Biochemist: The target is an SCP-2 sterol transfer family protein from Actinomycetes.

Target sequence: MAETMSVDEIVGELREMIEVSLRNPTTLRRLLGNSIVIQYQFVRPGGDVVPYVLTVADGRGGVEPGEVPEQDADLVIRTEPITQHRITSGELGGREAVVSGMLDIRKAPSMPKLVFLRSMFNQYKKARLRADPPDGDGCAVETSGRLGRRGKGGTE

Starting binder: SEARLRRLDELFRLMVRAADNGDPVSRLEALRREMMRVAEEIPPESRERFEKILVEGISNDDPAPQ

Structural biologist: All the structures and binding effects we discuss are computed, not measured.

Biochemist: With glutamine in place of the binder's Ala18 and valine in place of Asp62, does the candidate bind more or less avidly?

Structural biologist: Less avidly, by prediction. Helix 1 gains a polar side chain and a loop loses a negative charge. Neither design is placed reliably on the target, so contacts cannot explain this. The starting binder remains the template, meaning the best design so far.

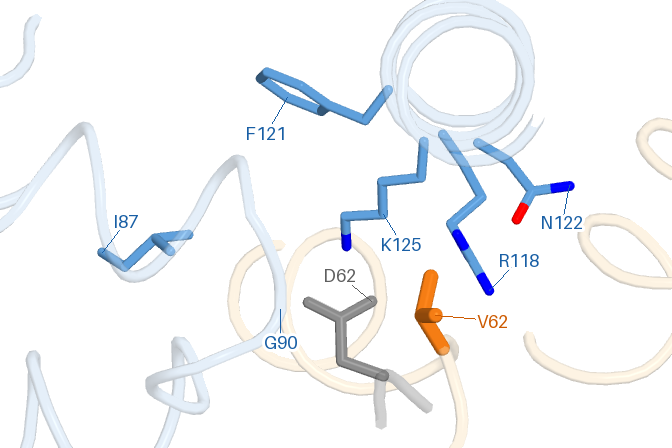
Valine in place of Asp62 is shown with target Arg118, Phe121 and Lys125, with the old side chain gray, the new one orange and target residues blue. The close-ups each come from a single predicted structure, whose polar contacts are dashed; the text follows the consensus of the predictions, so the two can differ.

Biochemist: Does proline in place of Asp20 make a stronger or weaker binder than the template?

Structural biologist: A weaker one is predicted. Proline lacks the backbone amide hydrogen that helices rely on, so it may disturb helix 1, though there is no dependable pose to confirm that.

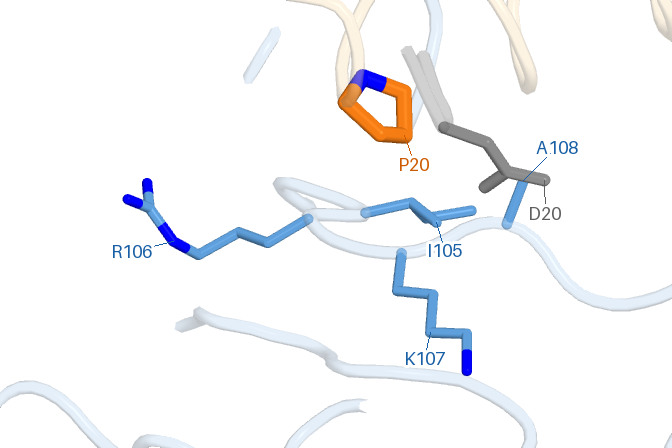
Proline in place of Asp20 appears with target Ile105, Arg106 and Lys107, the old binder overlaid on the new pose.

Biochemist: Give me the expected outcome for tyrosine in place of Asp20 with serine in place of Pro63.

Structural biologist: Likely impaired. An aromatic ring replaces an acid in helix 1, and a loop loses proline's rigidity. The binding geometry is uncertain, and either change could be responsible.

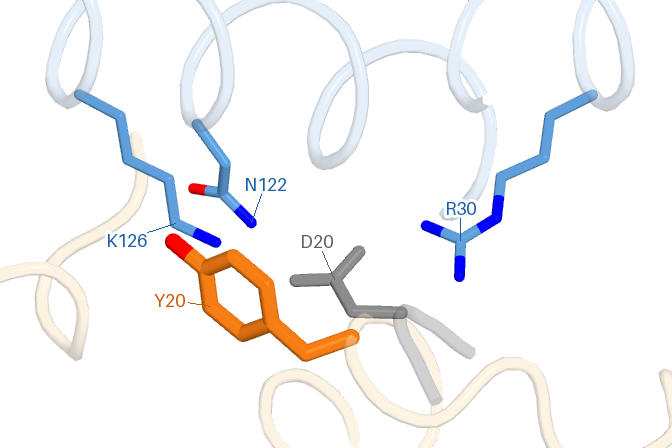
Tyrosine in place of Asp20 appears in an overlay with target Arg30, Asn122 and Lys126.

Biochemist: How would you describe the impact of isoleucine in place of Phe12 and alanine in place of Glu51?

Structural biologist: Negative, the prediction suggests. Helix 1 trades a broad ring for a branched side chain, while helix 3 loses an acid. No trustworthy contacts show which matters.

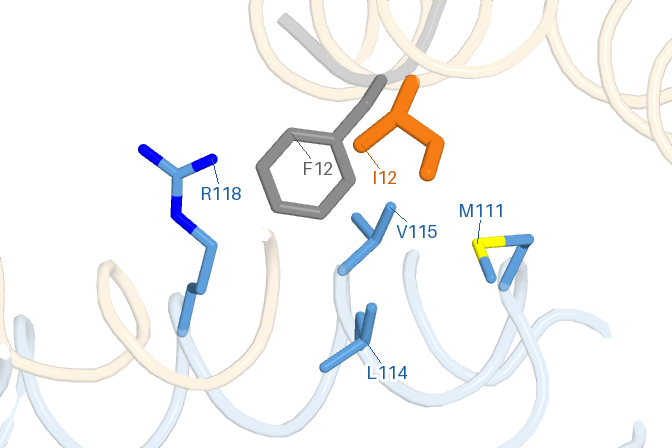
Isoleucine in place of Phe12 is shown with target Met111, Leu114, Val115 and Arg118.

Biochemist: What's the outcome with isoleucine in place of Met15 and alanine in place of Lys52?

Structural biologist: A reduction in predicted binding. Isoleucine branches near the backbone and may suit helix 1 less well than flexible methionine. But helix 3 also loses a charge, and the pose is unsettled.

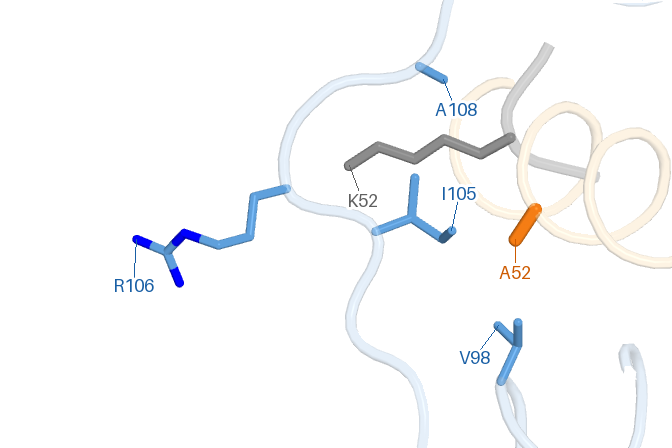
Alanine in place of Lys52 is shown with target Val98, Ile105 and Arg106.

Biochemist: What affinity change is expected from leucine in place of Glu51 and isoleucine in place of Lys52?

Structural biologist: A decrease. Two charged neighbours in helix 3 become hydrophobic, yet the extra nonpolar surface brings no convincing fit to the target.

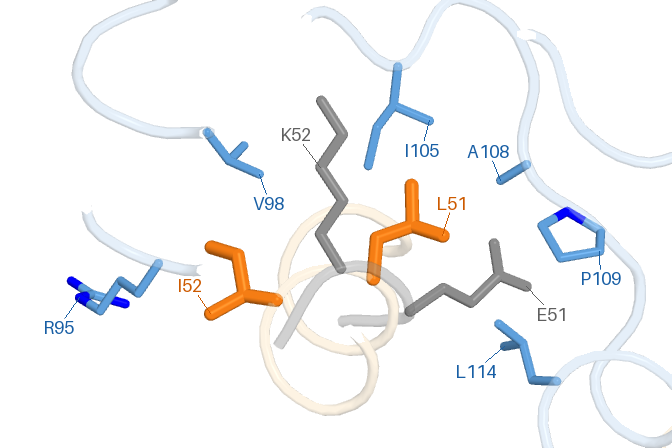
Leucine in place of Glu51 and isoleucine in place of Lys52 appear in an overlay with target Val98, Ile105 and Leu114.

Biochemist: With leucine in place of Phe12 and glutamate in place of Asp20, does it bind more or less avidly?

Structural biologist: About equally avidly, as modelled. Both helix 1 changes preserve chemical character, one hydrophobic and one acidic, which may be why they are tolerated. The placement is still doubtful, and the template stays.

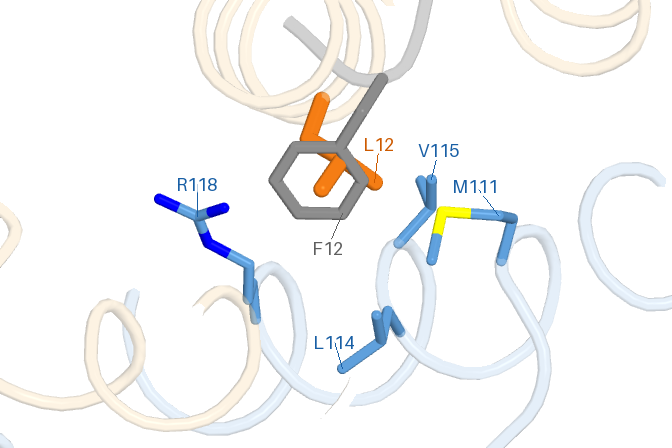
Leucine in place of Phe12 is shown with target Met111, Leu114 and Val115.

Biochemist: Is a candidate with leucine in place of Asp20 and methionine in place of Phe50 stronger or weaker?

Structural biologist: Weaker, by prediction, with no clear pose. Each candidate that removes the acid at position 20 fares worse, hinting that helix 1 benefits from it. Here, losing the ring in helix 3 could also contribute.

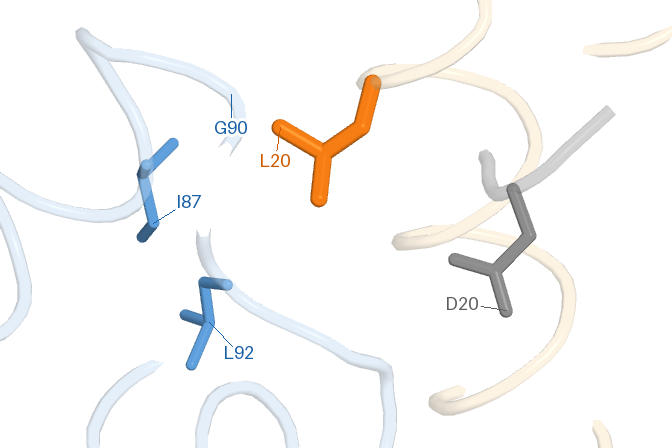
Leucine in place of Asp20 appears in an overlay with target Ile87, Gly90 and Leu92.

Biochemist: Tell me what to expect from tyrosine in place of Met35 and isoleucine in place of Val55.

Structural biologist: Binding is expected to be impaired. The changes add bulk to helices 2 and 3, respectively. Crowding is possible, but the complex is too uncertain to show it.

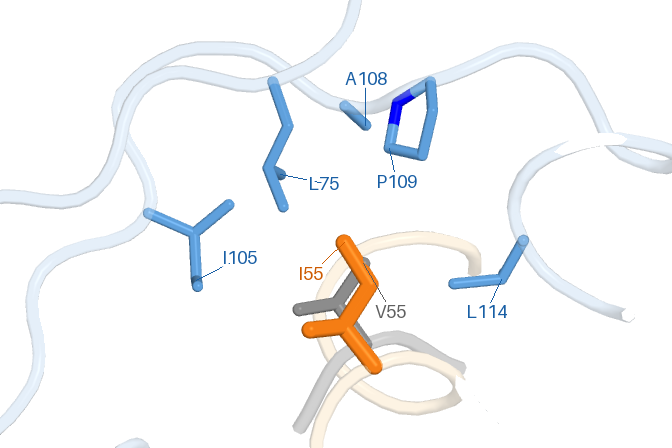
Isoleucine in place of Val55 is shown with target Leu75, Ile105, Pro109 and Leu114.

Biochemist: What is the impact of phenylalanine in place of Arg32 and glutamate in place of Ala64?

Structural biologist: Negative, as computed. Helix 2 swaps a positive charge for an aromatic ring, and the tail gains an acid. Without a reliable interface, the cause stays open.

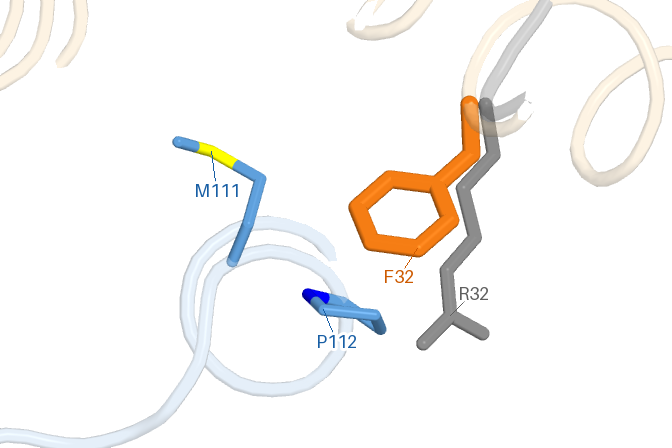
Phenylalanine in place of Arg32 appears in an overlay with target Met111 and Pro112.

Biochemist: What's the outcome of tryptophan in place of Met36?

Structural biologist: A predicted reduction in binding. A rigid double ring may fit this part of helix 2 less readily than pliable methionine. That is an inference from chemistry, since the contacts are unresolved.

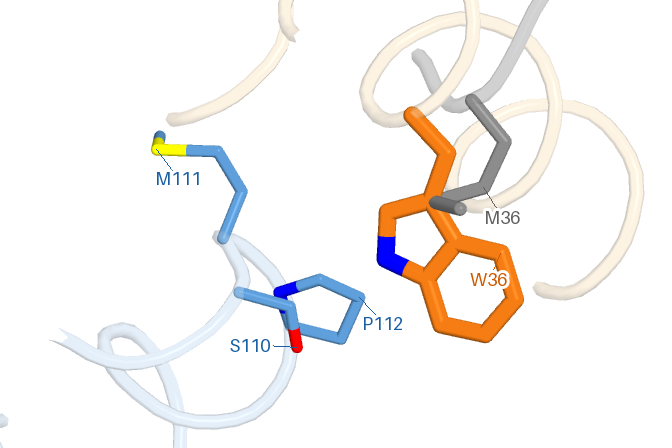
Tryptophan in place of Met36 is shown with target Ser110, Met111 and Pro112.

Biochemist: What is the expected affinity change for glutamate in place of Gly22?

Structural biologist: None to speak of is predicted. The loop after helix 1 seems to tolerate a charged side chain, but the binder's position remains unclear and the change is not kept.

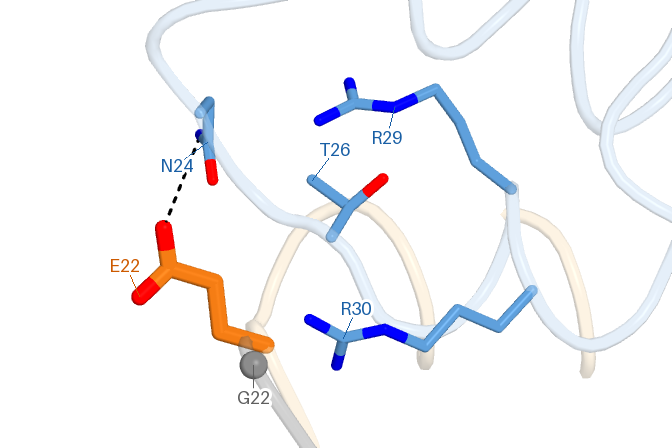
Glutamate in place of Gly22 is shown with target Thr26, Arg29 and Arg30.

Biochemist: Does leucine in place of Pro63 make it bind more or less avidly?

Structural biologist: Less avidly, in the prediction. Both candidates lacking this loop proline fare worse, so its stiffness may help, although neither offers credible contacts.

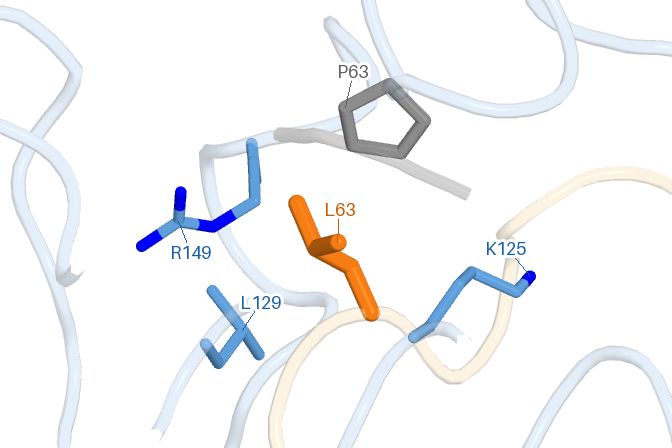
Leucine in place of Pro63 appears in an overlay with target Lys125, Leu129 and Arg149.

Biochemist: Which describes isoleucine in place of Leu8, a stronger binder or a weaker one?

Structural biologist: A weaker one, as modelled. The size is unchanged, but moving the branch toward the backbone may compromise helix 1 or its packing. The pose is too tentative to say more.

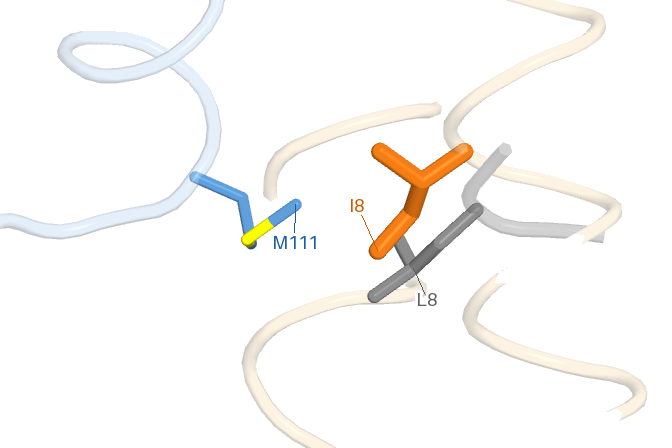
Isoleucine in place of Leu8 appears in an overlay with target Met111.

Biochemist: Give me the expected outcome for tyrosine in place of Ala19 and leucine in place of Arg47.

Structural biologist: Predicted binding is greatly improved, and this becomes the template. The binder now has a well-defined position. In helix 1, Tyr19 rests against target Arg30 and Val115, and its backbone hydrogen-bonds to Arg30. Leu47, in helix 3, only grazes target Met111, so any benefit from it may be indirect, perhaps through the binder's own packing. Because the changes arrive together, neither can take sole credit.

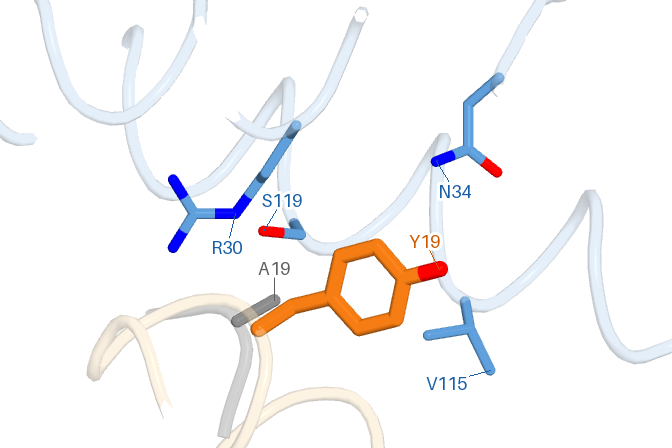
Tyrosine in place of Ala19 is shown with target Arg30, Val115 and Ser119.

Biochemist: How would you describe the impact of glutamate in place of Tyr19 and serine in place of Asn21?

Structural biologist: Strongly negative, by prediction, so both helix 1 changes are dropped. Glu19 keeps tyrosine's contacts and adds a salt bridge to target Arg30 and a hydrogen bond to Ser119, while Ser21 loses asparagine's faint contact with Arg30. Some contacts form elsewhere, but the binder's Asp20 loses its hydrogen bonds to target Ser119 and Asn122, and Phe12 leaves target Arg118. Those losses may outweigh the gains, so a new salt bridge is no guarantee.

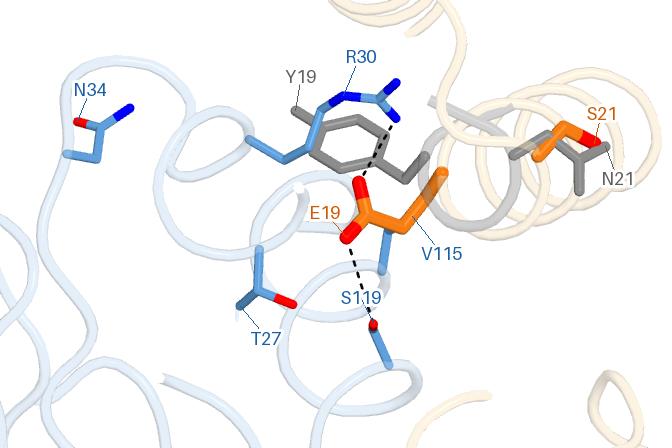
Glutamate in place of Tyr19 and serine in place of Asn21 are shown with target Arg30, Val115 and Ser119.

Biochemist: What's the outcome of tryptophan in place of Ile58?

Structural biologist: A large reduction in predicted binding. Ile58, in the loop after helix 3, nestles against target Leu117 and Arg118, whereas tryptophan merely brushes Arg118. The larger ring probably cannot occupy the same space. New backbone hydrogen bonds from the binder's Gly22 and Asp23 to target Arg30 do not compensate, and the template keeps isoleucine.

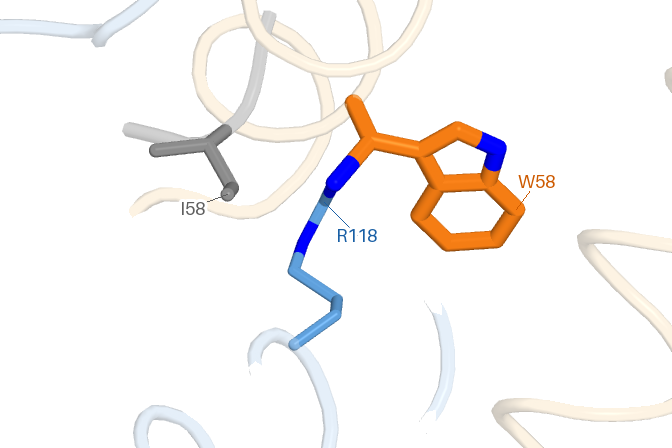
Tryptophan in place of Ile58 appears in an overlay with target Arg118.

Biochemist: What affinity change is expected with aspartate in place of Asn60?

Structural biologist: A predicted increase, and the change is carried forward. Asn60, in that same loop, only skims target Arg118 and Lys125. Aspartate forms a salt bridge with target Arg95, and its backbone hydrogen-bonds to Arg118. Hydrogen bonds involving backbone atoms also appear from the binder's Glu51, Glu56 and Gly57 to target Met111, Arg95 and Arg118, respectively. Adding negative charge with almost no change in size plausibly suits this basic patch.

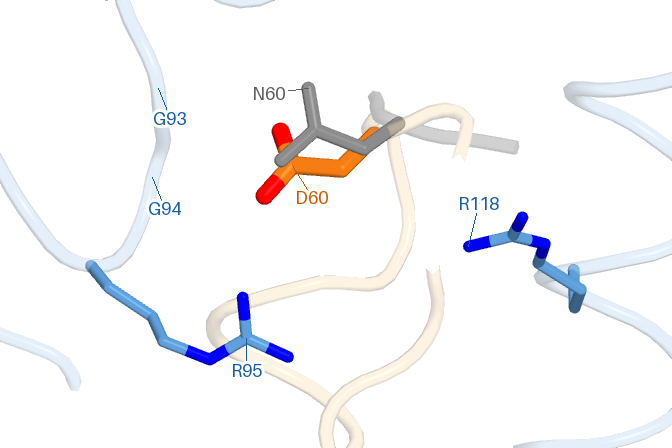
Aspartate in place of Asn60 is shown with target Gly94, Arg95 and Arg118.

Biochemist: With alanine in place of Tyr19 and lysine in place of Arg32, does it bind more or less avidly than that template?

Structural biologist: More avidly, by prediction, and both changes are kept. In that template Tyr19 lies against target Phe116 and Ser119, while alanine only lightly touches Arg30 and Ser119. In helix 2, Lys32 settles against target Pro112, which arginine scarcely reaches, and the binder's Glu56 gains a salt bridge with target Arg95. The two effects cannot be separated, but tyrosine is dispensable in this setting, which suggests Leu47 matters more than its slight contact implies.

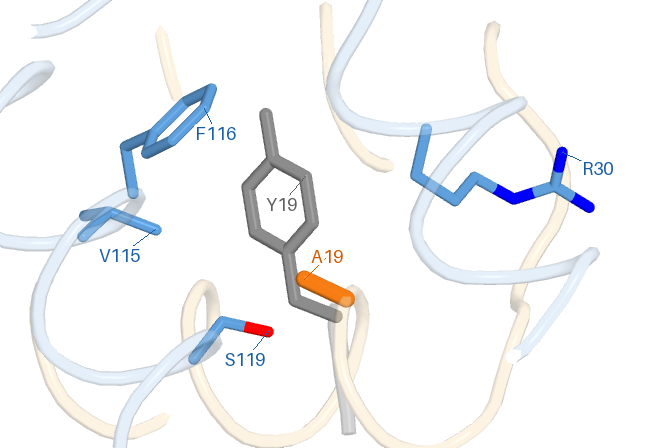
Alanine in place of Tyr19 is shown with target Arg30, Phe116 and Ser119.

Biochemist: Which candidate is best overall?

Structural biologist: That one, which is predicted to bind far better than the start. It carries lysine in place of Arg32, leucine in place of Arg47 and aspartate in place of Asn60.

Its sequence: SEARLRRLDELFRLMVRAADNGDPVSRLEALKREMMRVAEEIPPESLERFEKILVEGISDDDPAPQ

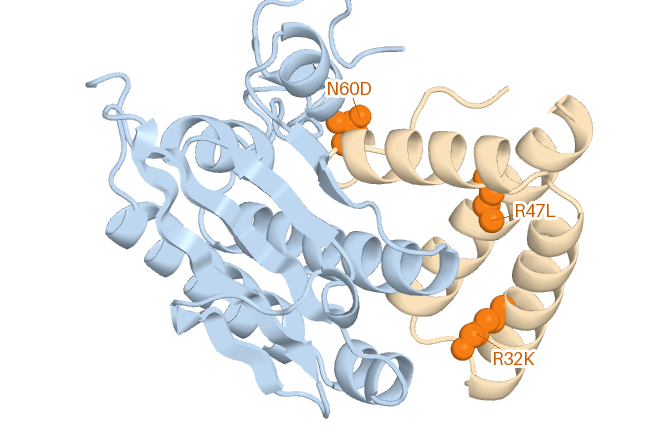
The whole final complex shows the target in pale blue and the binder in pale orange, with side chains that differ from the start as orange spheres.

Biochemist: What does this target want from a binder?

Structural biologist: The predictions favor a hydrophobic face over the target's Met111, Pro112, Leu114 and Val115. The binder supplies it through Leu8, Phe12, Met15 and Val16 in helix 1, Met35 and Met36 in helix 2, and Phe50, Leu54 and Val55 in helix 3. Ile58 extends that face to target Leu117 and Phe121. Lysine at 32 and leucine at 47 belong to the favored combination, though neither is assessed alone.

Around that face, they favor acids. The binder's Glu56 pairs with target Arg95, Asp61 with Lys125 and Asp62 with Arg118, while Asp20 hydrogen-bonds to target Ser119 and Asn122. Aspartate is preferred to asparagine at 60, although in the best design it holds target Arg118 and Lys125 through its backbone.

In the binder, they disfavor tryptophan at 36 and especially 58, isoleucine at 8, leucine at 63 and proline at 20, and probably any loss of the acid there. Overall, they favor closely fitting hydrophobic side chains at the centre, with negative charges facing the target's basic rim.